# Tuning an antibody against centromere protein M

The starting design is an antibody Fv that sits across a largely helical face of amphibian centromere protein M. Every structure and binding effect here is a computed estimate, untested by experiment.

Target: MSVLKPFDKMPVLNMATVLFVGTDESCMEQLAEAMMKESKTFDVKIHLAKSLPLPAEKDHLRPRIDLIVFLINLQSQLSFTTVVSSLSHVDASFFLGKVCFLATGGGQMKHTIVEMPTVKKLADSYLSILLFSELNLHDVI

Starting design: VH: EVQLVESGGGLVQPGGSLRLSCAASGFTIRYAFMTWVRQAPGKGLEWVSVIFLGGNTDYADSVKGRFTISRHNSKNTLFLQMNSLRAEDTAVYYCARAGSAFAMDVWGQGTTVTVSS VL: DIQMTQSPSSLSASVGDRVTITCRASQSVYSFLNWYQQKPGKAPKLLIFAVSNLQTGAPSRFSGSGSGTDFTLTISSLQPEDFATYYCQQGNIFSPWTFGQGTKLEIK

Predicted complex (target, then binder):
């Protein structure tokens, strides 16, 4: 198994590569499309993975990863446990400003399957930004 | 070369206090998970405490409320303040860096704490 | 707290043998399972991290496997320098971290 490290490959000028990691591929595809449309100063390329480590063939072929976004669906324990397990395959140096957590499915925040304090502790422990979506991305399609 | 060097161990009476230091070189402790592990004579390894990247901390139940982990980033030094020491705290104390999966990939050589009357 | 139980507590084996040490967690530790070697009078040394990743500088005869609660360290062909005590450790961020009680390996 490989551990994802920052600066492990040559950079591409005027391009940033973002890796989305999460179990909801359809949700990630929509978010990625929105993110690429909003970029104006450089190219943003989005790679999607359901979990880490990446399959060996994809890990070999990928560009350098500049940012990892972990998507946690608060209504899915599987989403949460998959993200937690994936973190064990990320080098500690990535968490120095190259990781973001995005929590989804918490529109009312009451009675979520994954508790928000748990997600907050995870993000704080990794010194990583935690962002929220008040919209259920599945419902907005 | 990545290295950790502990100091501050010694003989102390029950109820006393000690502060252990761990000097890091070859990396910046601000950007690492740092931990303390102890080993009583003839016994196995026991995790003591961690300080995470965000500065939040956690402790083994056996030391919670008595021990405090901290770091001084400009000195590149990790500390363990040990109060209300007990005989069962007698051990070699190791400083360690935790990496992926919170595996401890760098260890010091340890400093010995003996608590006896 | 998550209890880590190693088996066996000690064993003897001959040079060239395949050796297996197991570690069982009282609840899931995900992939936060690591293996260490400790020789007498020395600090522990990381061998395997995140279940199956060989640490840089560790001999390739060491391998790890398992998932969830059941994990195994394997030495494919035992060498004389492998005399040591071996520990598993879980690093679940939501629980105090714990080590197994250790497995003493004697070469003979």
């Amino acid at each position: 198994m490989s551990v994802l490290k920052p600066f492990d490959k040559m950079p591409v000028l005027n391009m940033a590569t973002v890796l989305f990691v999460g179990t909801d591929e359809s949700c990630m595809e929509q978010l990625a499309e929105a993110m690429m449309k909003e970029s104006k100063t450089f190219d943003v390329k989005i790679h999607l993975a359901k979990s880490l480590p990446l399959p060996a063939e994809k890990d070999h072929l990928r560009p350098r990863i500049d940012l990892i976004v972990f998507l946690i669906n608060l209504q899915s324990q599987l989403s949460f446990t998959t993200v937690v397990s994936s973190l064990s395959h990320v080098d500690a140096s990535f968490f120095l400003g190259k990781v973001c957590f995005l929590a989804t499915g918490g529109g009312q925040m009451k009675h979520t399957i994954v508790e928000m304090p748990t997600v907050k502790k995870l993000a704080d422990s990794y010194l990583s930004i935690l962002l929220f979506s008040e919209l259920n991305l599945h419902d907005v399609i | 070369e990545v290295q950790l060097v502990e100091s501050g161990g010694g003989l102390v009476q029950p109820g006393g206090s000690l502060r252990l230091s761990c000097a890091a070189s070859g990396f910046t402790i601000r950007y690492a998970f740092m931990t303390w592990v102890r080993q009583a004579p003839g016994k196995g390894l026991e995790w003591v405490s961690v300080i995470f990247l965000g500065g939040n901390t956690d402790y083994a139940d056996s030391v919670k409320g008595r021990f405090t982990i901290s770091r001084h980033n400009s000195k590149n030094t990790l500390f363990l303040q040990m109060n209300s020491l007990r005989a069962e705290d007698t051990a070699v104390y190791y400083c360690a860096r935790a990496g992926s999966a919170f595996a401890m990939d760098v260890w010091g050589q340890g400093t010995t704490v003996t608590v006896s009357s | 707290d998550i209890q880590m139980t190693q088996s066996p507590s000690s064993l003897s084996a001959s040079v060239g043998d395949r050796v297996t040490i197991t570690c069982r967690a009282s609840q899931s530790v995900y992939s936060f399972l690591n293996w260490y070697q400790q020789k007498p009078g020395k600090a522990p040394k990381l061998l395997i991290f995140a279940v199956s990743n060989l640490q840089t500088g560790a001999p390739s005869r060491f391998s790890g496997s398992g998932s969830g609660t059941d994990f195994t360290l394997t030495i494919s062909s035992l060498q004389p320098e492998d005399f040591a005590t071996y520990y598993c450790q879980q690093g679940n961020i939501f629980s105090p971290w714990t080590f197994g009680q250790g497995t003493k390996l004697e070469i003979k």

Numbering is sequential along each chain. Heavy-chain Phe33, Leu53 and Phe102 gather around target Tyr126, while heavy-chain Leu53, Asn56 and Ser100 supply hydrogen bonds. Light-chain Tyr30, Ser31 and Phe32 follow the target helix from Thr81 to Ser88, and light-chain Ile93 and Phe94 meet target Leu122.

Each design is compared with the best so far, called the reference.

## Heavy-chain Phe102Arg

Does Phe102Arg send predicted binding up, down, or leave it flat?

Result: Down, by a lot. Arginine keeps phenylalanine's contact with target Tyr126 and adds a hydrogen bond to it, but packing elsewhere against target Val84, Ala92 and Leu127 disappears. A charge probably fits poorly in this hydrophobic cluster.

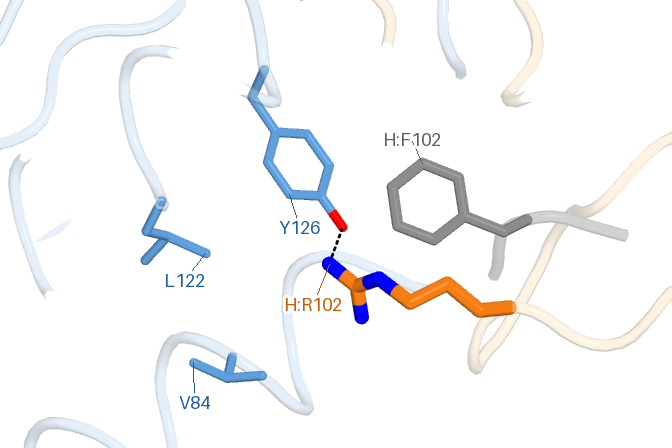
Heavy-chain Phe102Arg, with the old side chain gray, the new one orange, and target Val84, Leu122 and Tyr126 blue. Here and below, any dashes link polar atoms that lie close in one sampled model; the text counts only contacts that most of the models share.

## Heavy-chain Gly54Ser, Asn56Leu and Ser100His

Would you expect these substitutions to loosen the modelled hold?

Result: Yes, severely. In the reference, heavy-chain Asn56 hydrogen-bonds to target Ser125, and Ser100 to the backbone of target Val90. The variant cannot be placed reliably, so its contacts are unknown and no single substitution takes the blame.

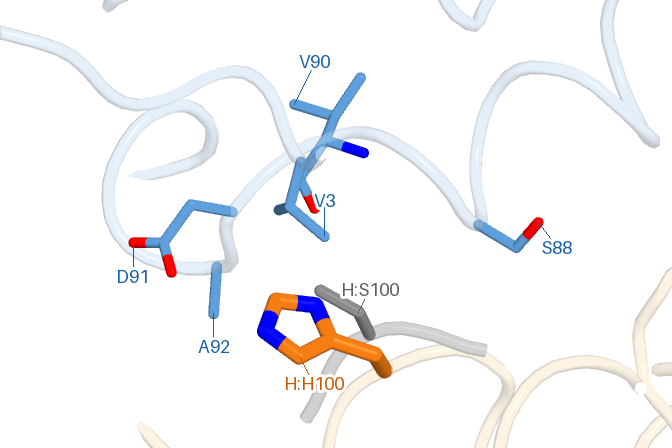
Heavy-chain Ser100His near target Ser88, Val90 and Asp91.

## Heavy-chain Phe33Tyr

Briefly, what does Phe33Tyr do to predicted binding?

Result: It impairs it. The ring still touches target Ala92 but leaves Tyr126, and heavy-chain Leu53 loses both its packing on target Tyr126 and its backbone bond to Ser125. The added hydroxyl may be hard to accommodate.

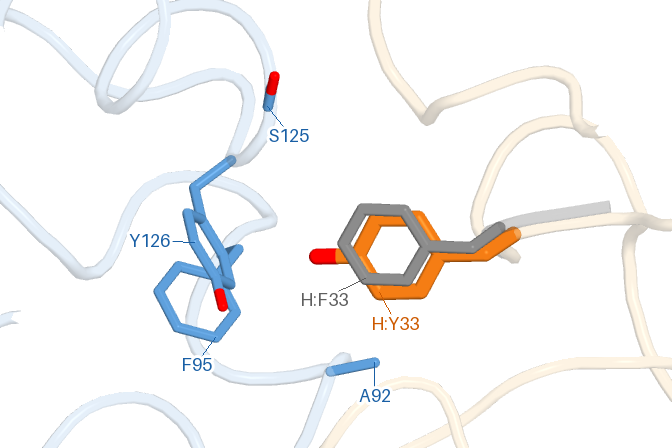
Heavy-chain Phe33Tyr beside target Ala92, Ser125 and Tyr126.

## Heavy-chain Tyr31Leu, Leu53Asn and Ser100Asp

Does this trio leave predicted affinity intact?

Result: No, it drops steeply. No dependable pose emerges. Replacing the leucine against target Phe95, Tyr126 and Leu127 with polar asparagine could be costly, as could an acid near target Asp91, but the effects cannot be separated.

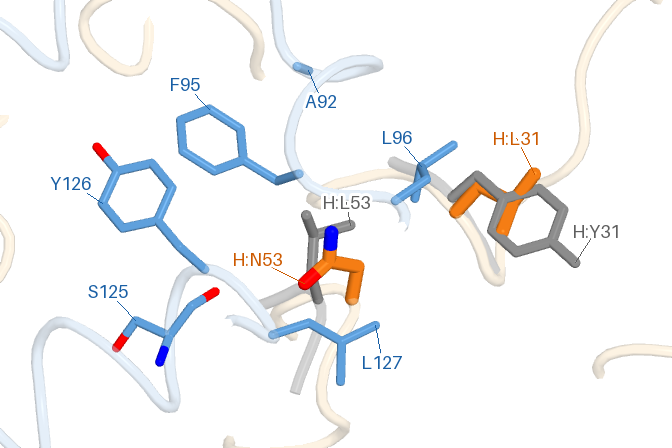
Heavy-chain Leu53Asn and Tyr31Leu, laid onto the earlier pose, near target Phe95, Leu96 and Tyr126.

## Heavy-chain Gly54Lys

Good or bad for predicted binding: Gly54Lys?

Result: Neither, so glycine stays. Where glycine only grazes the target, lysine packs against its Asp124 and Leu127 and forms a salt bridge with Asp124. It also approaches the like charge of target Lys120, and some packing elsewhere is lost, so gains and costs may cancel.

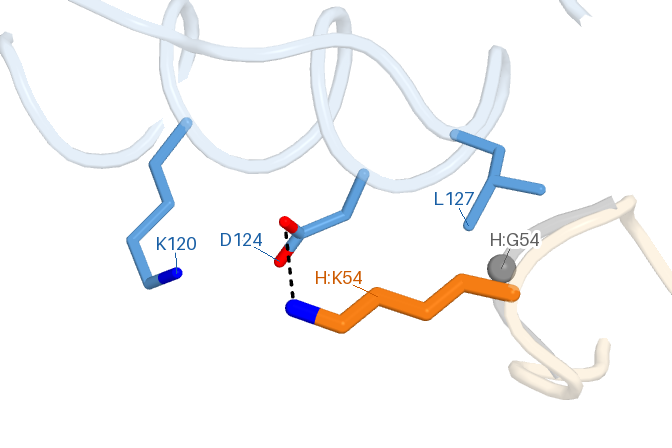
Heavy-chain Gly54Lys with target Lys120, Asp124 and Leu127.

## Heavy-chain Arg30Glu

Up, down, or flat: where does Arg30Glu take computed binding?

Result: Flat, and the reference stands. Arginine only brushes target Leu127, and glutamate makes no lasting contact. The position seems too peripheral for a charge reversal to matter.

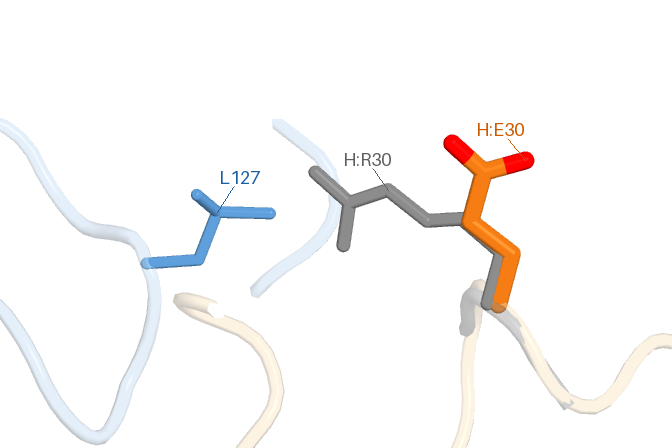
Heavy-chain Arg30Glu near target Leu127.

## Heavy-chain Tyr31Lys

Would you expect Tyr31Lys to loosen the binder's hold?

Result: No, it is predicted to tighten it, and this becomes the reference. Both side chains rest against target Leu96, so the contacts do not explain the gain. Lysine's hydrocarbon stem may preserve the packing while its charged tip stays in water.

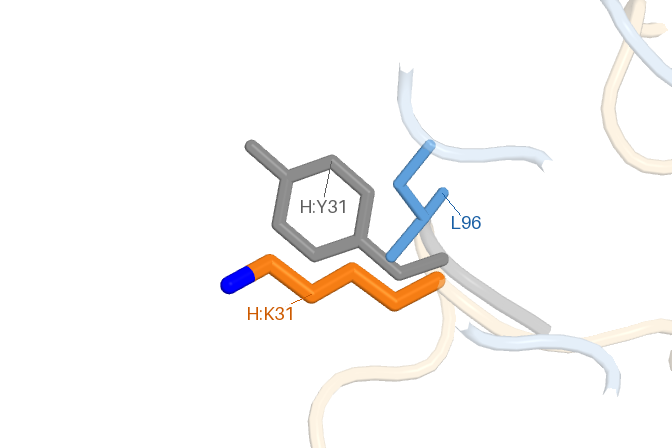
Heavy-chain Tyr31Lys beside target Leu96.

## Heavy-chain Ala101Ile

In short, how does Ala101Ile affect modelled binding?

Result: It impairs it greatly. Isoleucine meets target Ser88 as alanine does. Neighbouring heavy-chain Ser100 gains hydrogen bonds, but light-chain Phe49 loses target Val3, suggesting that the extra bulk shifts how the antibody sits.

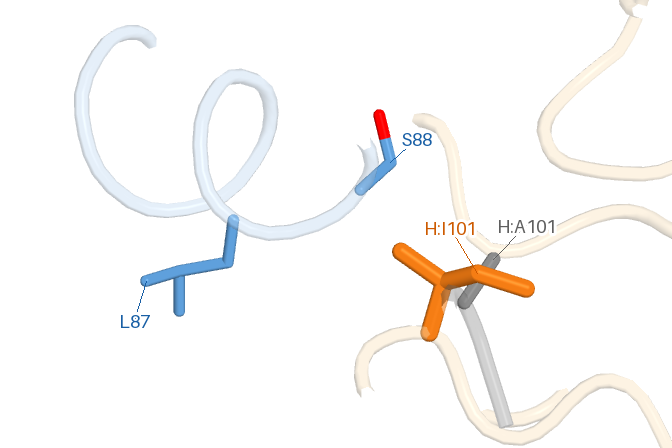
Heavy-chain Ala101Ile with target Leu87 and Ser88.

## Light-chain Ser31Asp

Does Ser31Asp leave affinity where it is?

Result: No, predicted affinity increases, and the substitution is carried forward. Aspartate keeps serine's hydrogen bond to target Ser85 and adds packing and a hydrogen bond with His89. Light-chain Phe32 also reaches target Leu87. A carboxylate is a natural partner for histidine, which plausibly explains the gain.

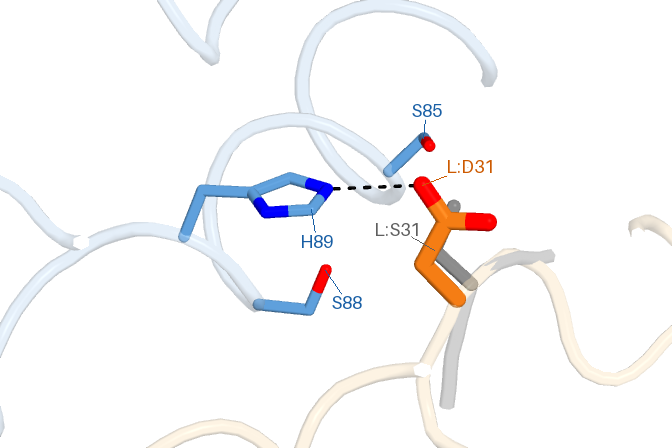
Light-chain Ser31Asp with target Ser85, Ser88 and His89.

## Light-chain Asn53Ser

Is Asn53Ser good or bad for computed binding?

Result: Neither, so asparagine remains. It only skims the target's N-terminus and His89, and serine finds no stable partner. Light-chain Asp31 loses its bond to target Ser85 at no evident cost.

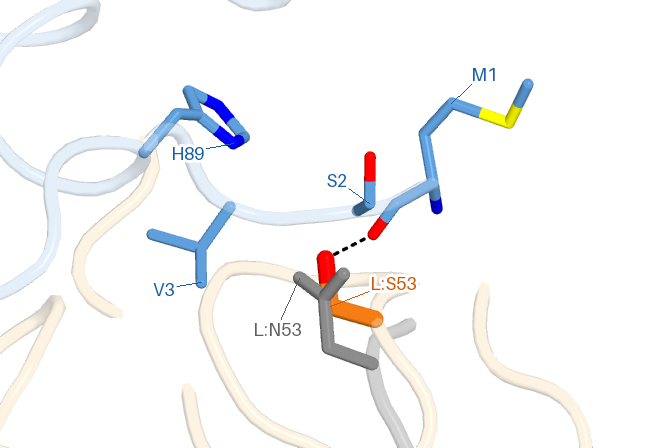
Light-chain Asn53Ser near target Met1, Ser2, Val3 and His89.

## Light-chain Asp31Val

Is predicted binding up, down, or flat with Asp31Val?

Result: Far down. Valine touches target Ser85, but its side chain cannot replace aspartate's hydrogen bonds, and the His89 contact goes. The heavy chain also loses contacts with target Ser88, Val90 and Leu127. Serine, aspartate and valine together suggest that this position needs a polar group.

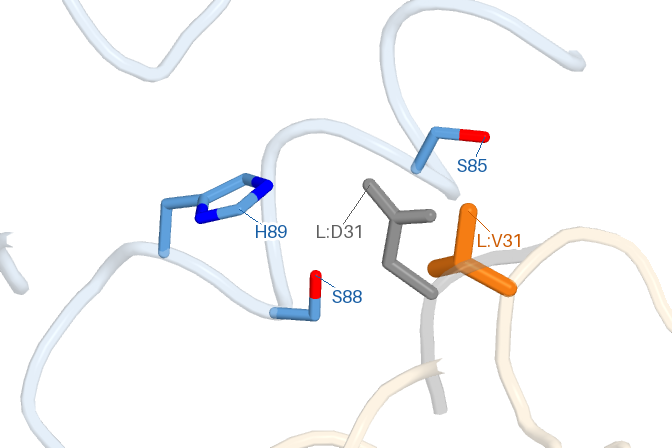
Light-chain Asp31Val with target Ser85, Ser88 and His89.

## Heavy-chain Ile29Val with light-chain Phe32Tyr and Ile93Val

Would you expect this combination to loosen the modelled grip?

Result: No, it tightens it, and all three join the reference. Light-chain Tyr32 keeps the ring's packing and adds hydrogen bonds to the target backbone at Val84 and Ser88. Light-chain Val93 trades target Tyr126 for Lys121, while heavy-chain position 29 stays off the interface.

Meanwhile, light-chain Asp31 loses its bond to target Ser85, and light-chain Phe94 leaves target Val84. The tyrosine's bonds are a tempting explanation, but none of these substitutions is tested alone.

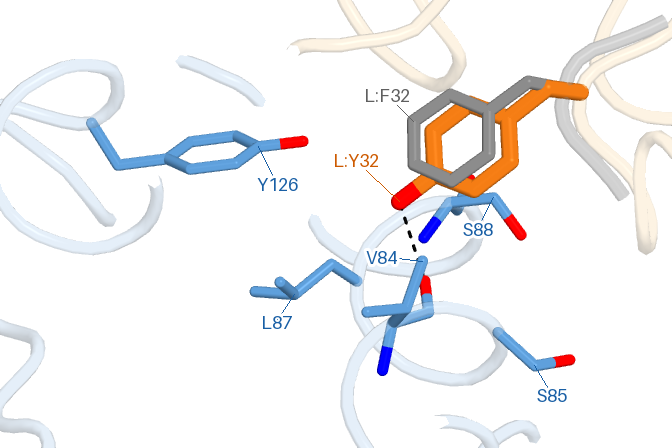
Light-chain Phe32Tyr beside target Val84, Leu87 and Ser88.

## Heavy-chain Ser100Lys

Briefly, what does Ser100Lys mean for predicted binding?

Result: It impairs it. Lysine lies against target Val90 and Asp91 but gives up serine's bond to the Val90 backbone, and light-chain packing on target Ser85 and His89 is lost. A short hydrogen-bonding group appears to suit this spot better than a long, charged one.

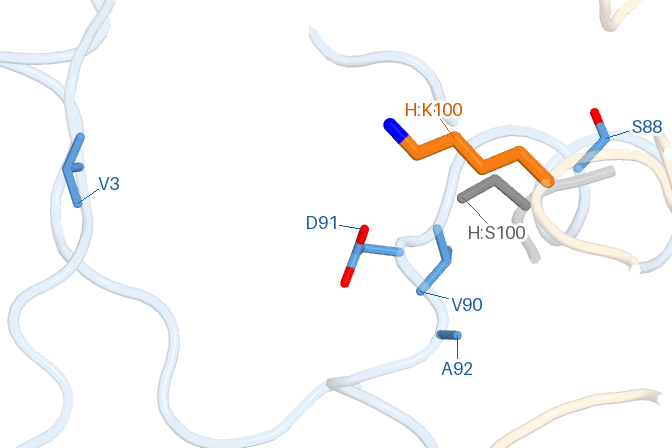
Heavy-chain Ser100Lys near target Val90, Asp91 and Ala92.

## Heavy-chain Lys31Leu and Ala101Gly with light-chain Tyr32Leu

Does computed affinity survive these substitutions intact?

Result: No, it falls sharply. Heavy-chain Leu31 still meets target Leu96, but heavy-chain Gly101 and light-chain Leu32 hardly reach target Ser88. The tyrosine's hydrogen bonds vanish, and light-chain Asp31 loses target His89. Thinner packing along this helix is a likely cause, though each substitution's share is unknown.

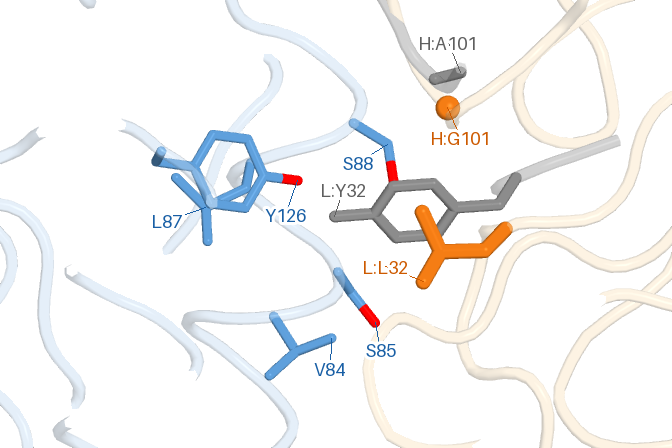
Light-chain Tyr32Leu and heavy-chain Ala101Gly with target Val84, Leu87 and Ser88.

## Heavy-chain Leu53Gly

Good or bad for modelled binding: Leu53Gly?

Result: Very bad. Packing on target Phe95 and Tyr126 disappears along with the backbone bond to Ser125, leaving a faint touch on Leu127. Heavy-chain Gly54 and Asn56 lose their hydrogen bonds too. Leucine probably anchors the whole loop, which flexible glycine cannot do.

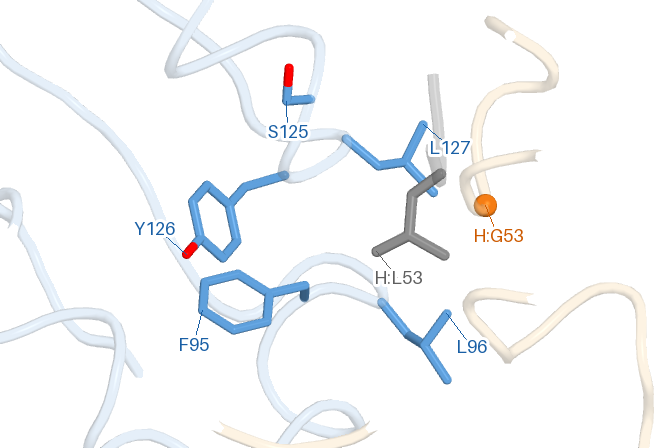
Heavy-chain Leu53Gly beside target Phe95, Ser125, Tyr126 and Leu127.

## Light-chain Tyr30Asp, Tyr32Phe and Ser52Lys

Up, down, or flat: how does predicted binding respond to this set?

Result: Flat, so the reference is unchanged. Light-chain Asp30 keeps only target Ser85, Phe32 retains target Leu87 and Ser88 without the backbone bonds, and Lys52 remains at the fringe. Light-chain Val93 picks up target Tyr126. Neither tyrosine looks indispensable, although the changes may offset one another.

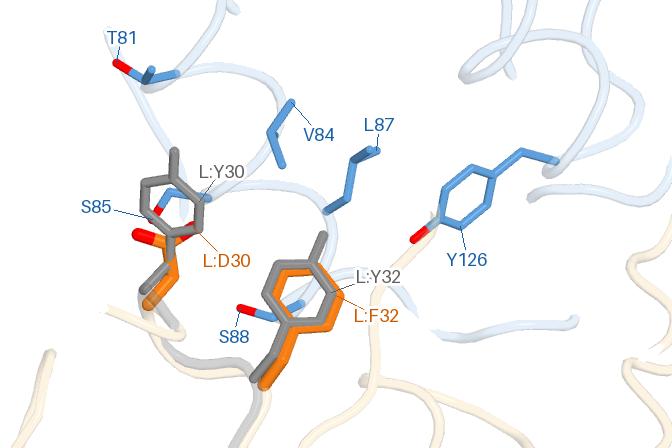
Light-chain Tyr32Phe and Tyr30Asp with target Thr81, Val84, Ser85 and Ser88.

## Heavy-chain Phe52Met with light-chain Tyr30Leu and Tyr32Trp

Would you expect these substitutions to loosen the predicted hold?

Result: Yes, it loosens. Heavy-chain Met52 keeps the contact with target Ser125, while light-chain Leu30 loses target Thr81. Light-chain Trp32 preserves the packing but bonds only to target Val84, and neighbouring light-chain Asp31 no longer packs against target His89. The larger ring may fit less well, but any of the three could contribute.

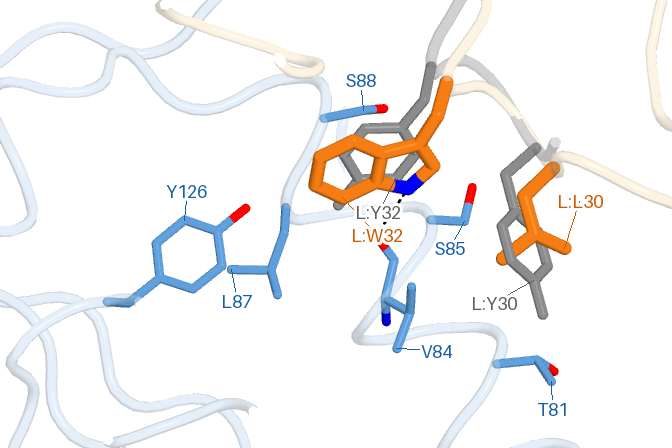
Light-chain Tyr32Trp and Tyr30Leu with target Thr81, Val84, Ser85 and Ser88.

## The final design

The best design carries heavy-chain Ile29Val and Tyr31Lys with light-chain Ser31Asp, Phe32Tyr and Ile93Val. It is predicted to bind far better than the start, and its interface is modelled with confidence.

Final design: VH: EVQLVESGGGLVQPGGSLRLSCAASGFTVRKAFMTWVRQAPGKGLEWVSVIFLGGNTDYADSVKGRFTISRHNSKNTLFLQMNSLRAEDTAVYYCARAGSAFAMDVWGQGTTVTVSS VL: DIQMTQSPSSLSASVGDRVTITCRASQSVYDYLNWYQQKPGKAPKLLIFAVSNLQTGAPSRFSGSGSGTDFTLTISSLQPEDFATYYCQQGNVFSPWTFGQGTKLEIK

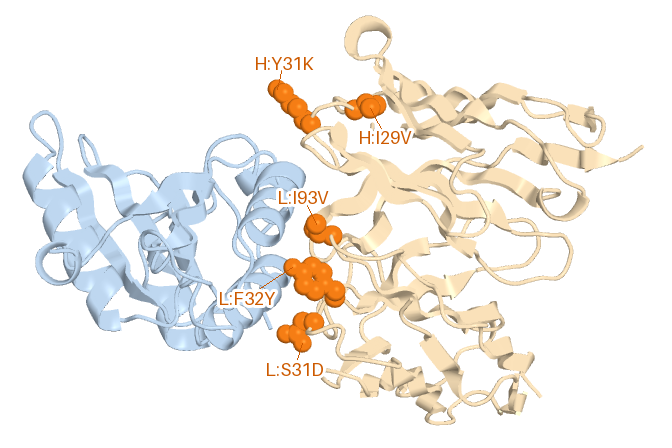
The final complex, with the target pale blue, the binder pale orange and side chains that differ from the start as orange spheres.

## What this target wants

Around target Phe95 and Tyr126, the predictions favor hydrophobic side chains: heavy-chain Phe33, Leu53 and Phe102. Near target Ser88 and Val90 they favor small ones, with heavy-chain Ala101 for packing and Ser100 for a hydrogen bond to the backbone.

Along the target helix from Val84 to His89, they favor aspartate at light-chain position 31 and a tyrosine or phenylalanine ring at 32. Beside target Leu96, lysine is preferred to tyrosine at heavy-chain position 31. Heavy-chain positions 30 and 54 and light-chain position 53 tolerate the substitutions tried.

The models argue against adding polarity to the cluster around target Tyr126, removing the heavy-chain Leu53 side chain, enlarging heavy-chain positions 100 and 101, or making light-chain position 31 hydrophobic. A new hydrogen bond or salt bridge does not by itself ensure better predicted binding, so check what the rest of the interface gives up for it.